Fitting a minibinder to a putative molybdenum carrier protein

The site on this putative molybdenum carrier protein from Gammaproteobacteria mixed two kinds of chemistry. Nonpolar patches on a helix and a neighbouring strand lay among charged side chains and glycine-rich loops, so a binder had to cover the greasy surface without stranding the charges around it.

The target sequence was: MTLQRIISGGQTGADRGALDAALEAGFPCGGWCPDGRKAEDGPIDPRYPVEALPGAGYRKRTIRNIQDSDGTVIFSPGEPVGGSALTFAQCERLGKPCLVIDTSQYTPTRAAEVLEGTLQQRHIQVLNVAGSSEGRNPGIQTYVRETFGVLLGSGRRKESLVDR

The starting binder, 66 residues long, was: QEERKRERKILKAFLYKLIRKLYRARKKKSEDKVVIVNGNNEEMAEVAKLLDEIEDEDDDDDEEEQ

Predicted complex (target, then binder):
Amino acid sequence: MTLQRIISGGQTGADRGALDAALEAGFPCGGWCPDGRKAEDGPIDPRYPVEALPGAGYRKRTIRNIQDSDGTVIFSPGEPVGGSALTFAQCERLGKPCLVIDTSQYTPTRAAEVLEGTLQQRHIQVLNVAGSSEGRNPGIQTYVRETFGVLLGSGRRKESLVDR
Amino acid sequence: QEERKRERKILKAFLYKLIRKLYRARKKKSEDKVVIVNGNNEEMAEVAKLLDEIEDEDDDDDEEEQ
Repeated sequence: MTLQRIISGGQTGADRGALDAALEAGFPCGGWCPDGRKAEDGPIDPRYPVEALPGAGYRKRTIRNIQDSDGTVIFSPGEPVGGSALTFAQCERLGKPCLVIDTSQYTPTRAAEVLEGTLQQRHIQVLNVAGSSEGRNPGIQTYVRETFGVLLGSGRRKESLVDR
Repeated sequence: QEERKRERKILKAFLYKLIRKLYRARKKKSEDKVVIVNGNNEEMAEVAKLLDEIEDEDDDDDEEEQ
């Protein structure tokens, strides 16, 4: 697996689910969050290794995370809306690869397979994660955490087999 | 000024609707699972640029409002 680091904006839902999975796997993660560590559930818990971007709200930290990445994955049930639509448009403007995973079409396992294929095809080492907040789409944080759990566990499983 | 804020809100809503329209057109062409962006949709890039200019003035605090 070519992936070296996962970043996000620290919002509930997709952003947080990716960080949850990375922390559980001991996988490098971080990213920029809004000034004041803002998220819809209040200030982001210090356990999440995101850094506040001075003077920035949601839009500016989203753009910075896209810029700092090799590509972006967006998790959304159906088409991206709100901040996810912004993320998609900014990836186009900044010339960065963008994968949209429709969470209504795939199980977390199937989503992880699609994501792994894209990471390899596009040689993505730093992946930005975006998508719906937990408030907009309850359950999406768990979905994304499970998706990355499979993705990161798959890499560890292959590595373990080689060591044998 | 309230009038200017209202005009910017209306324009932002239009631009978000246009982003979604362009997304749907691209998804139809990319089959049923994946939309890969490589920076060759000039219309989407222009919409994103205009939206960025408008939101620099407002500093929008609600990520999911649109």

The structures and binding effects described here, however plausible, were computed and never measured.

The binder laid two helices and a short strand around target F88, A89 and E92, while its acidic tail reached toward target Y58 and R136. Each round edited the best design so far, called the parent.

Round 1 made R26M+E65R. Binder R26, in the first helix, had formed a salt bridge with target E92, while E65 in the tail grazed target R136. Predicted binding stayed put. M26 settled against target F88 and R65 against target Y58, so new packing may have offset the lost bridge.

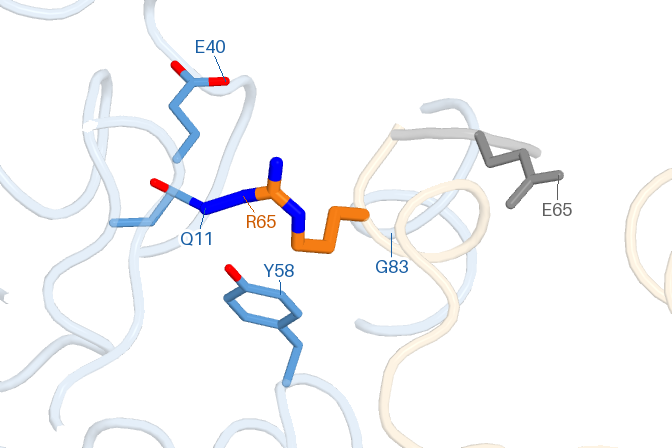
E65R near target Q11, E40, Y58 and G83, with the old side chain gray (overlaid on the new pose), the new one orange and target residues blue. Only one of the repeated predictions is pictured each time, with dashes for its possible hydrogen bonds; the text follows the consensus of the predictions, so the two can differ.

Round 2 made E64Q, at a tail residue that had hydrogen-bonded to target S133 and paired with target R136. Given this edit, the model expected essentially unaltered binding. The backbone of Q64 bonded to target Q11 and R61, while binder E65 took over at S133, suggesting an adaptable tail.

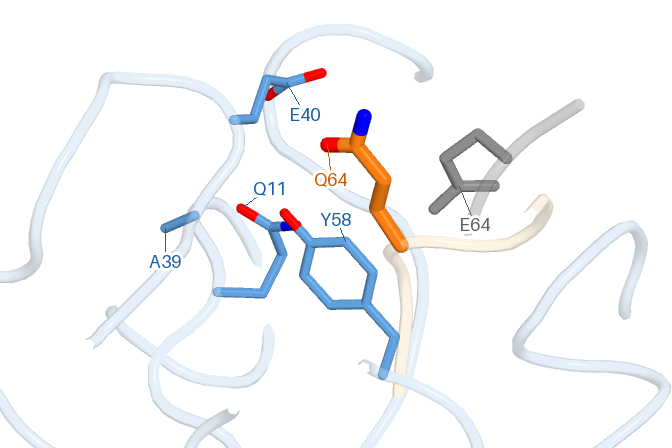
E64Q near target Q11, A39, E40 and Y58.

Round 3 reversed a tail charge with E63K. The glutamate had touched target Q11, Y58 and G83 and formed a salt bridge with target R61. The target was predicted to be bound about as well as by the parent. K63 found no steady partner, which implied that the old contacts were worth little.

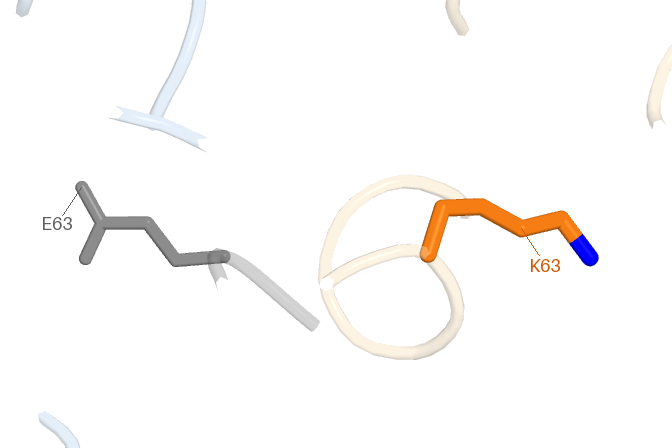
E63K, with no target residue near enough to draw.

Round 4 combined D32A+D52I. Binder D32, in a loop, had no steady contact, whereas D52, in the second helix, paired with target R59. The likely result was worse binding. A32 stayed free, and I52 lay against target I63 and Q90. Losing a polar partner for R59 was a plausible cost, though neither edit was tested alone.

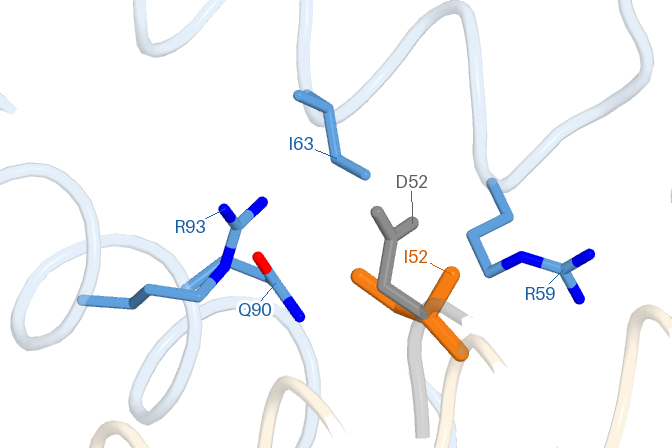
D52I among target R59, I63, Q90 and R93.

Round 5 made Y23F+K33L. Binder Y23, in the first helix, had nestled among target E79, P80, F88 and V100, and loop residue K33 had leaned on target Y106. The modelled complex was about as tight as the parent's. The pose shifted and L33 reached target F88 and V100, but F23 kept the tyrosine's partners, suggesting that the hydroxyl was dispensable.

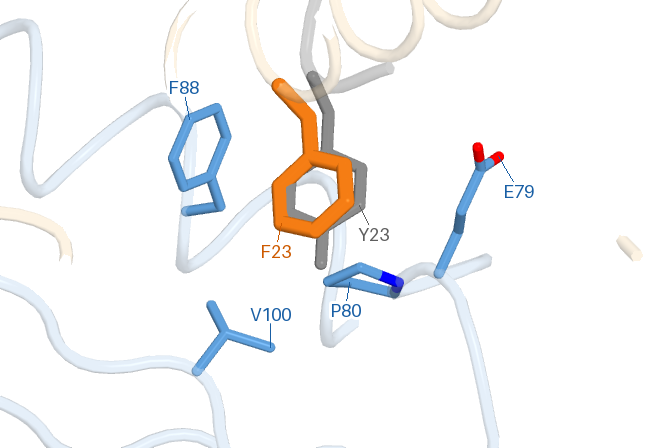
Y23F among target E79, P80, F88 and V100.

Round 6 made E63W, replacing the tail glutamate that paired with target R61. With tryptophan in place, the binder matched the parent in predicted binding. W63 spread across target Y58, R59, T62, G83 and L86, but the bridge from binder D56 to R59 disappeared, so gains and losses may have cancelled.

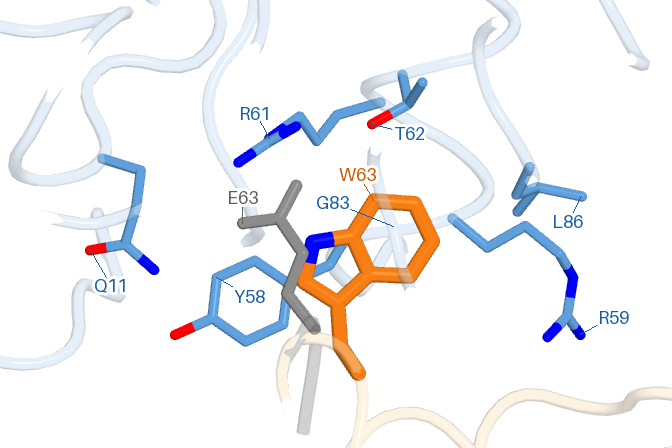
W63 of the E63W variant, with target Q11, Y58, R59, R61, T62, G83 and L86.

Round 7 made V35Y+D62Y. Binder V35, on the strand, had rested on target F88 and V100, while tail residue D62 brushed target Y58. Predicted binding went down. Y35 kept F88 and bonded to the V100 backbone, and Y62 lodged against target Y58, R59, G83 and L86. Binder D56 lost its bridge to R59, but round 6 had tolerated that, so the contacts left the decline unexplained.

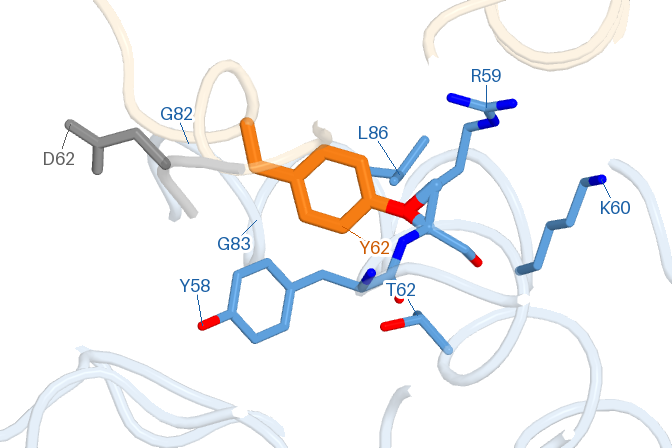
D62Y near target Y58, R59, G83 and L86.

Round 8 made Y23M, removing the ring that sat among target E79, P80, F88 and V100. The model expected diminished binding. M23 touched target P80, A85 and F88 but not E79 or V100. Since phenylalanine had been tolerated, a broad, rigid ring probably filled this space better than a flexible chain.

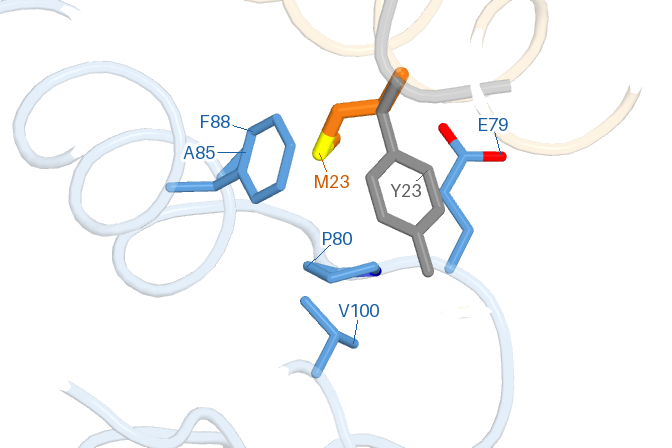
Y23M among target E79, P80, A85, F88 and V100.

Round 9 made D32N, neutralizing a loop residue with no steady target contact. The target was predicted to be held about as well as before. N32 only skimmed target Q105, as might be expected at the rim of an interface.

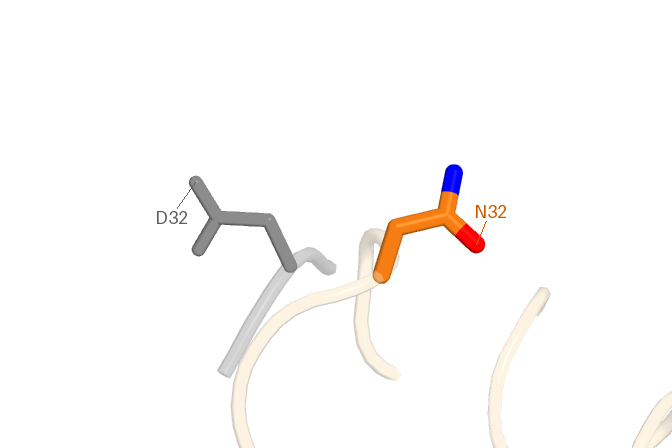
D32N, with no target residue close enough to show.

Round 10 made M44L+D52N, both in the second helix. Binder M44 had covered target F88, A89 and E92, and D52 had paired with target R59. The prediction was better binding, and this variant became the parent. In a shifted pose, L44 kept the methionine's partners, while N52 hydrogen-bonded to both R59 and target Q90. Leucine may have fitted more snugly, and an amide can donate as well as accept hydrogen bonds, but the credit could not be divided.

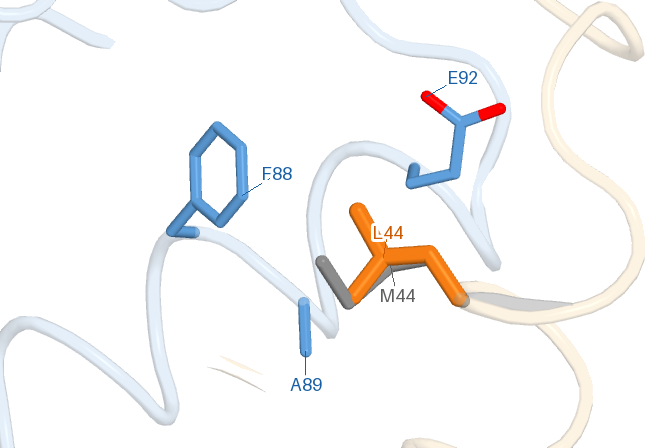
M44L against target F88, A89 and E92.

Round 11 made L44F+E55R. Binder L44 had sat on target F88, A89 and E92, and E55, further along the helix, had packed and paired with target R59. The complex was predicted to be far less tight than the parent's. The pose moved, F44 lost F88, and R55 lay against R59 with no salt bridge. An oversized ring, repulsion between arginines, or both could have been responsible.

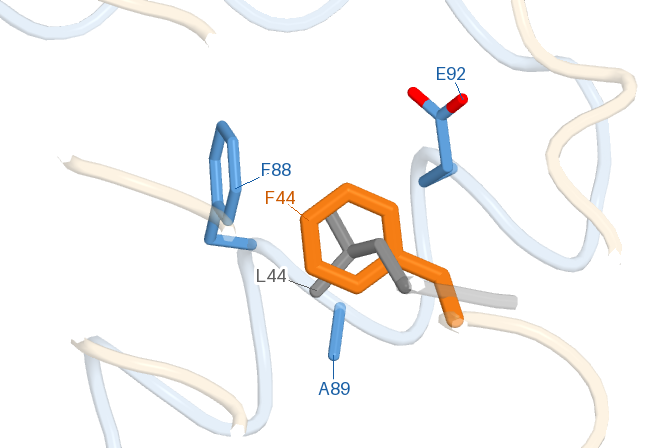
L44F beside target F88, A89 and E92.

Round 12 made D56S, at a second-helix aspartate that formed a salt bridge with target R59. With serine in place, the binder underperformed the parent in the model. S56 hardly reached R59, and binder N52 lost its bond to target Q90. A short, neutral side chain apparently could not replace the carboxylate.

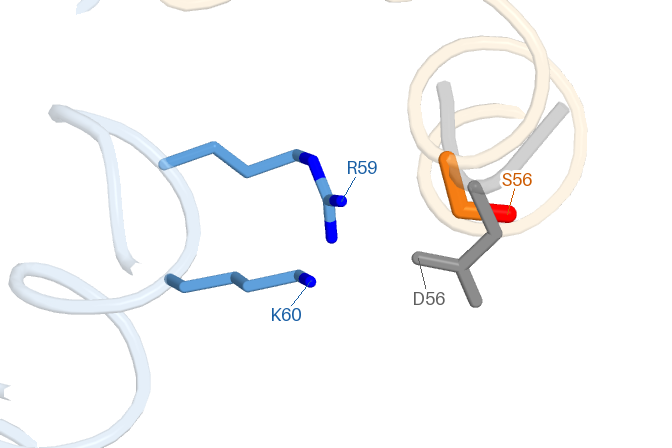
D56S near target R59 and K60.

Round 13 made E55L, changing the adjacent glutamate, which had both lain along target R59 and paired with its charge. Predicted binding went up, and the variant became the parent, carrying M44L+D52N+E55L. L55 still packed against R59, and binder V34 gained contacts with target L99, Y106 and V114. Leucine probably suited the arginine's hydrocarbon stem, with binder D56 still available to meet its charge.

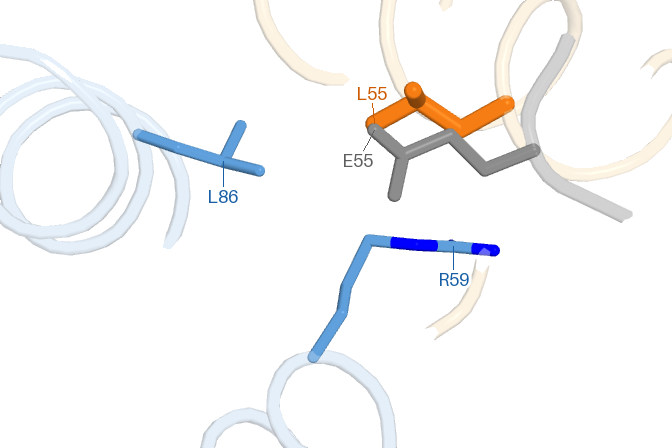
E55L beside target R59 and L86.

Round 14 made D56A, again removing the aspartate paired with target R59. Given this edit, the model expected weaker binding. A56 made only glancing contact with R59. Alanine favors helices yet fared as serine had, which pointed to the missing charge as the cost.

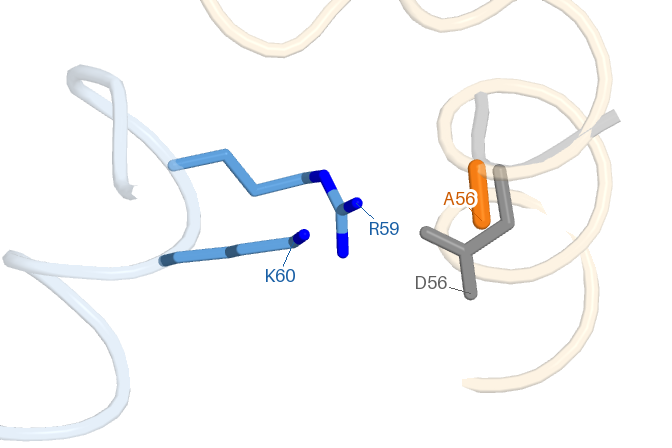
D56A near target R59 and K60.

Round 15 made A48G+Q66D. Binder A48, in the second helix, had fitted against target A89 and R93, while terminal Q66 hovered near target S132, S133 and their neighbours. The target was predicted to be bound less well than by the parent. D66 engaged S132 and S133, but G48 offered only a backbone bond to target Q90. Glycine may have left a gap and loosened the helix, though its effect was not isolated.

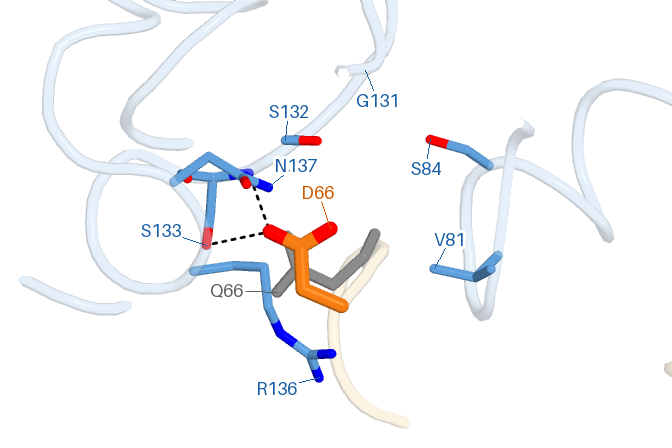
Q66D near target S84, G131, S132, S133 and R136.

Round 16 made K33A+E64L. In this parent, binder K33 lightly touched target Q105 and Y106, and E64 shared a backbone hydrogen bond with target G83. Binding was likely worse. A33 and L64 barely met the target, and binder D61 lost backbone bonds to target Y58 and R59. Both positions had tolerated other edits, so a disturbed tail was only a tentative explanation.

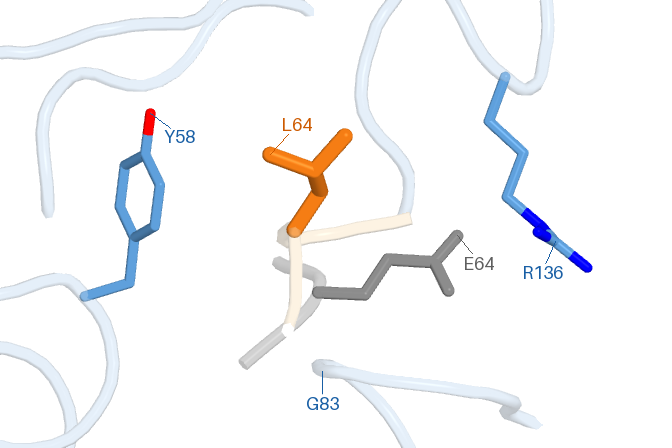
E64L near target Y58, G83 and R136.

Round 17 made I19V, shortening a first-helix residue that rested on target A85 and A89. The modelled complex was less tight than the parent's. V19 kept both partners, but with one carbon fewer it probably filled the space above these small alanines less completely.

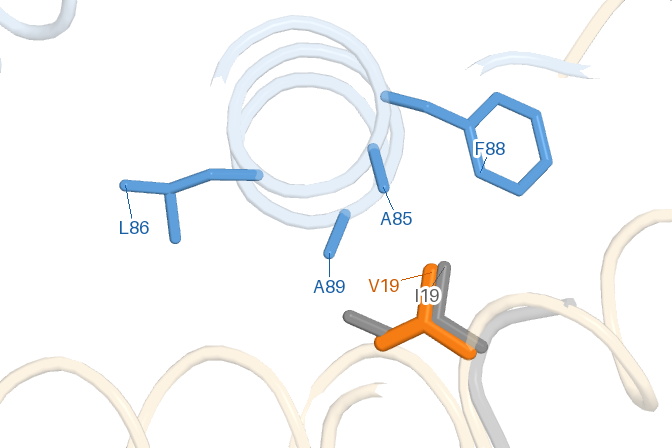
I19V against target A85, L86, F88 and A89.

Round 18 repeated D32N in the current parent, where the backbone of binder D32 bonded to target Y106. The variant roughly equalled the parent in predicted binding. N32 had no lasting contact, so that bond seemed to contribute little.

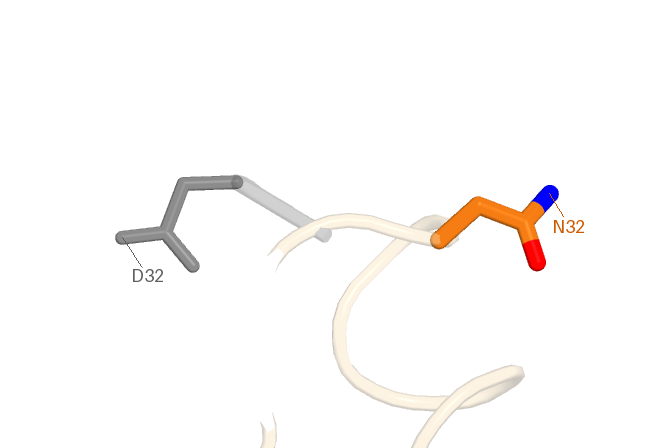
D32N overlaid on the new pose, with no target residue within drawing range.

Round 19 made I36W, at a strand residue in loose contact with target C98, L99, T118 and R122. Predicted binding fell. W36 packed against all of these and target P97, while distant binder D61 lost contacts with target Y58 and K60. The local contacts did not explain the decline, and the added bulk may have strained the fit elsewhere.

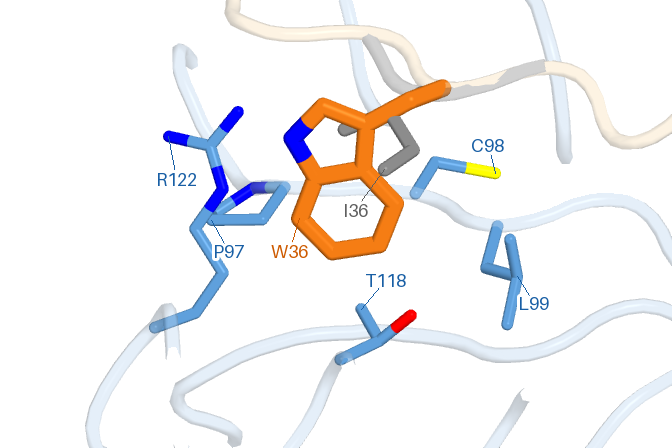
I36W among target P97, C98, L99, T118 and R122.

The best design overall came from round 13 and carried M44L+D52N+E55L. Its interface was modelled with confidence, and its predicted binding was far better than that of the starting binder.

Its sequence was: QEERKRERKILKAFLYKLIRKLYRARKKKSEDKVVIVNGNNEELAEVAKLLNEILDEDDDDDEEEQ

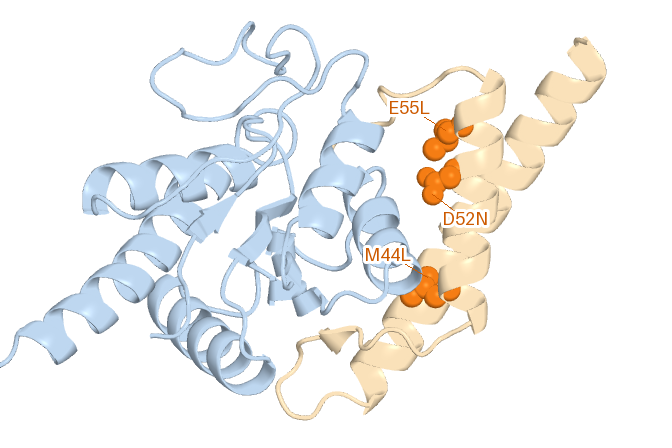
The final complex, with the target pale blue, the binder pale orange and the changed side chains as orange spheres.

The predictions favored closely sized nonpolar side chains over target A85, F88 and A89: isoleucine at binder position 19, an aromatic ring at 23, and probably leucine at 44 and alanine at 48. Binder V35 and V37, retained from the start, paired their backbones with target V100 and C98, while binder R24, R26 and K27 met target E79, E92 and D102. Around target R59, the favored arrangement was leucine at binder position 55 for packing, aspartate at 56 for charge and, less certainly, asparagine at 52 for hydrogen bonds.

The predictions argued against shrinking binder I19, giving up the ring at 23, removing the charge at 56 or placing tryptophan at 36, and most strongly against phenylalanine at 44 combined with arginine at 55. Binder positions 32 and 63 tolerated change without predicted gain, and extra contacts made by bulky side chains were no guarantee of better predicted binding.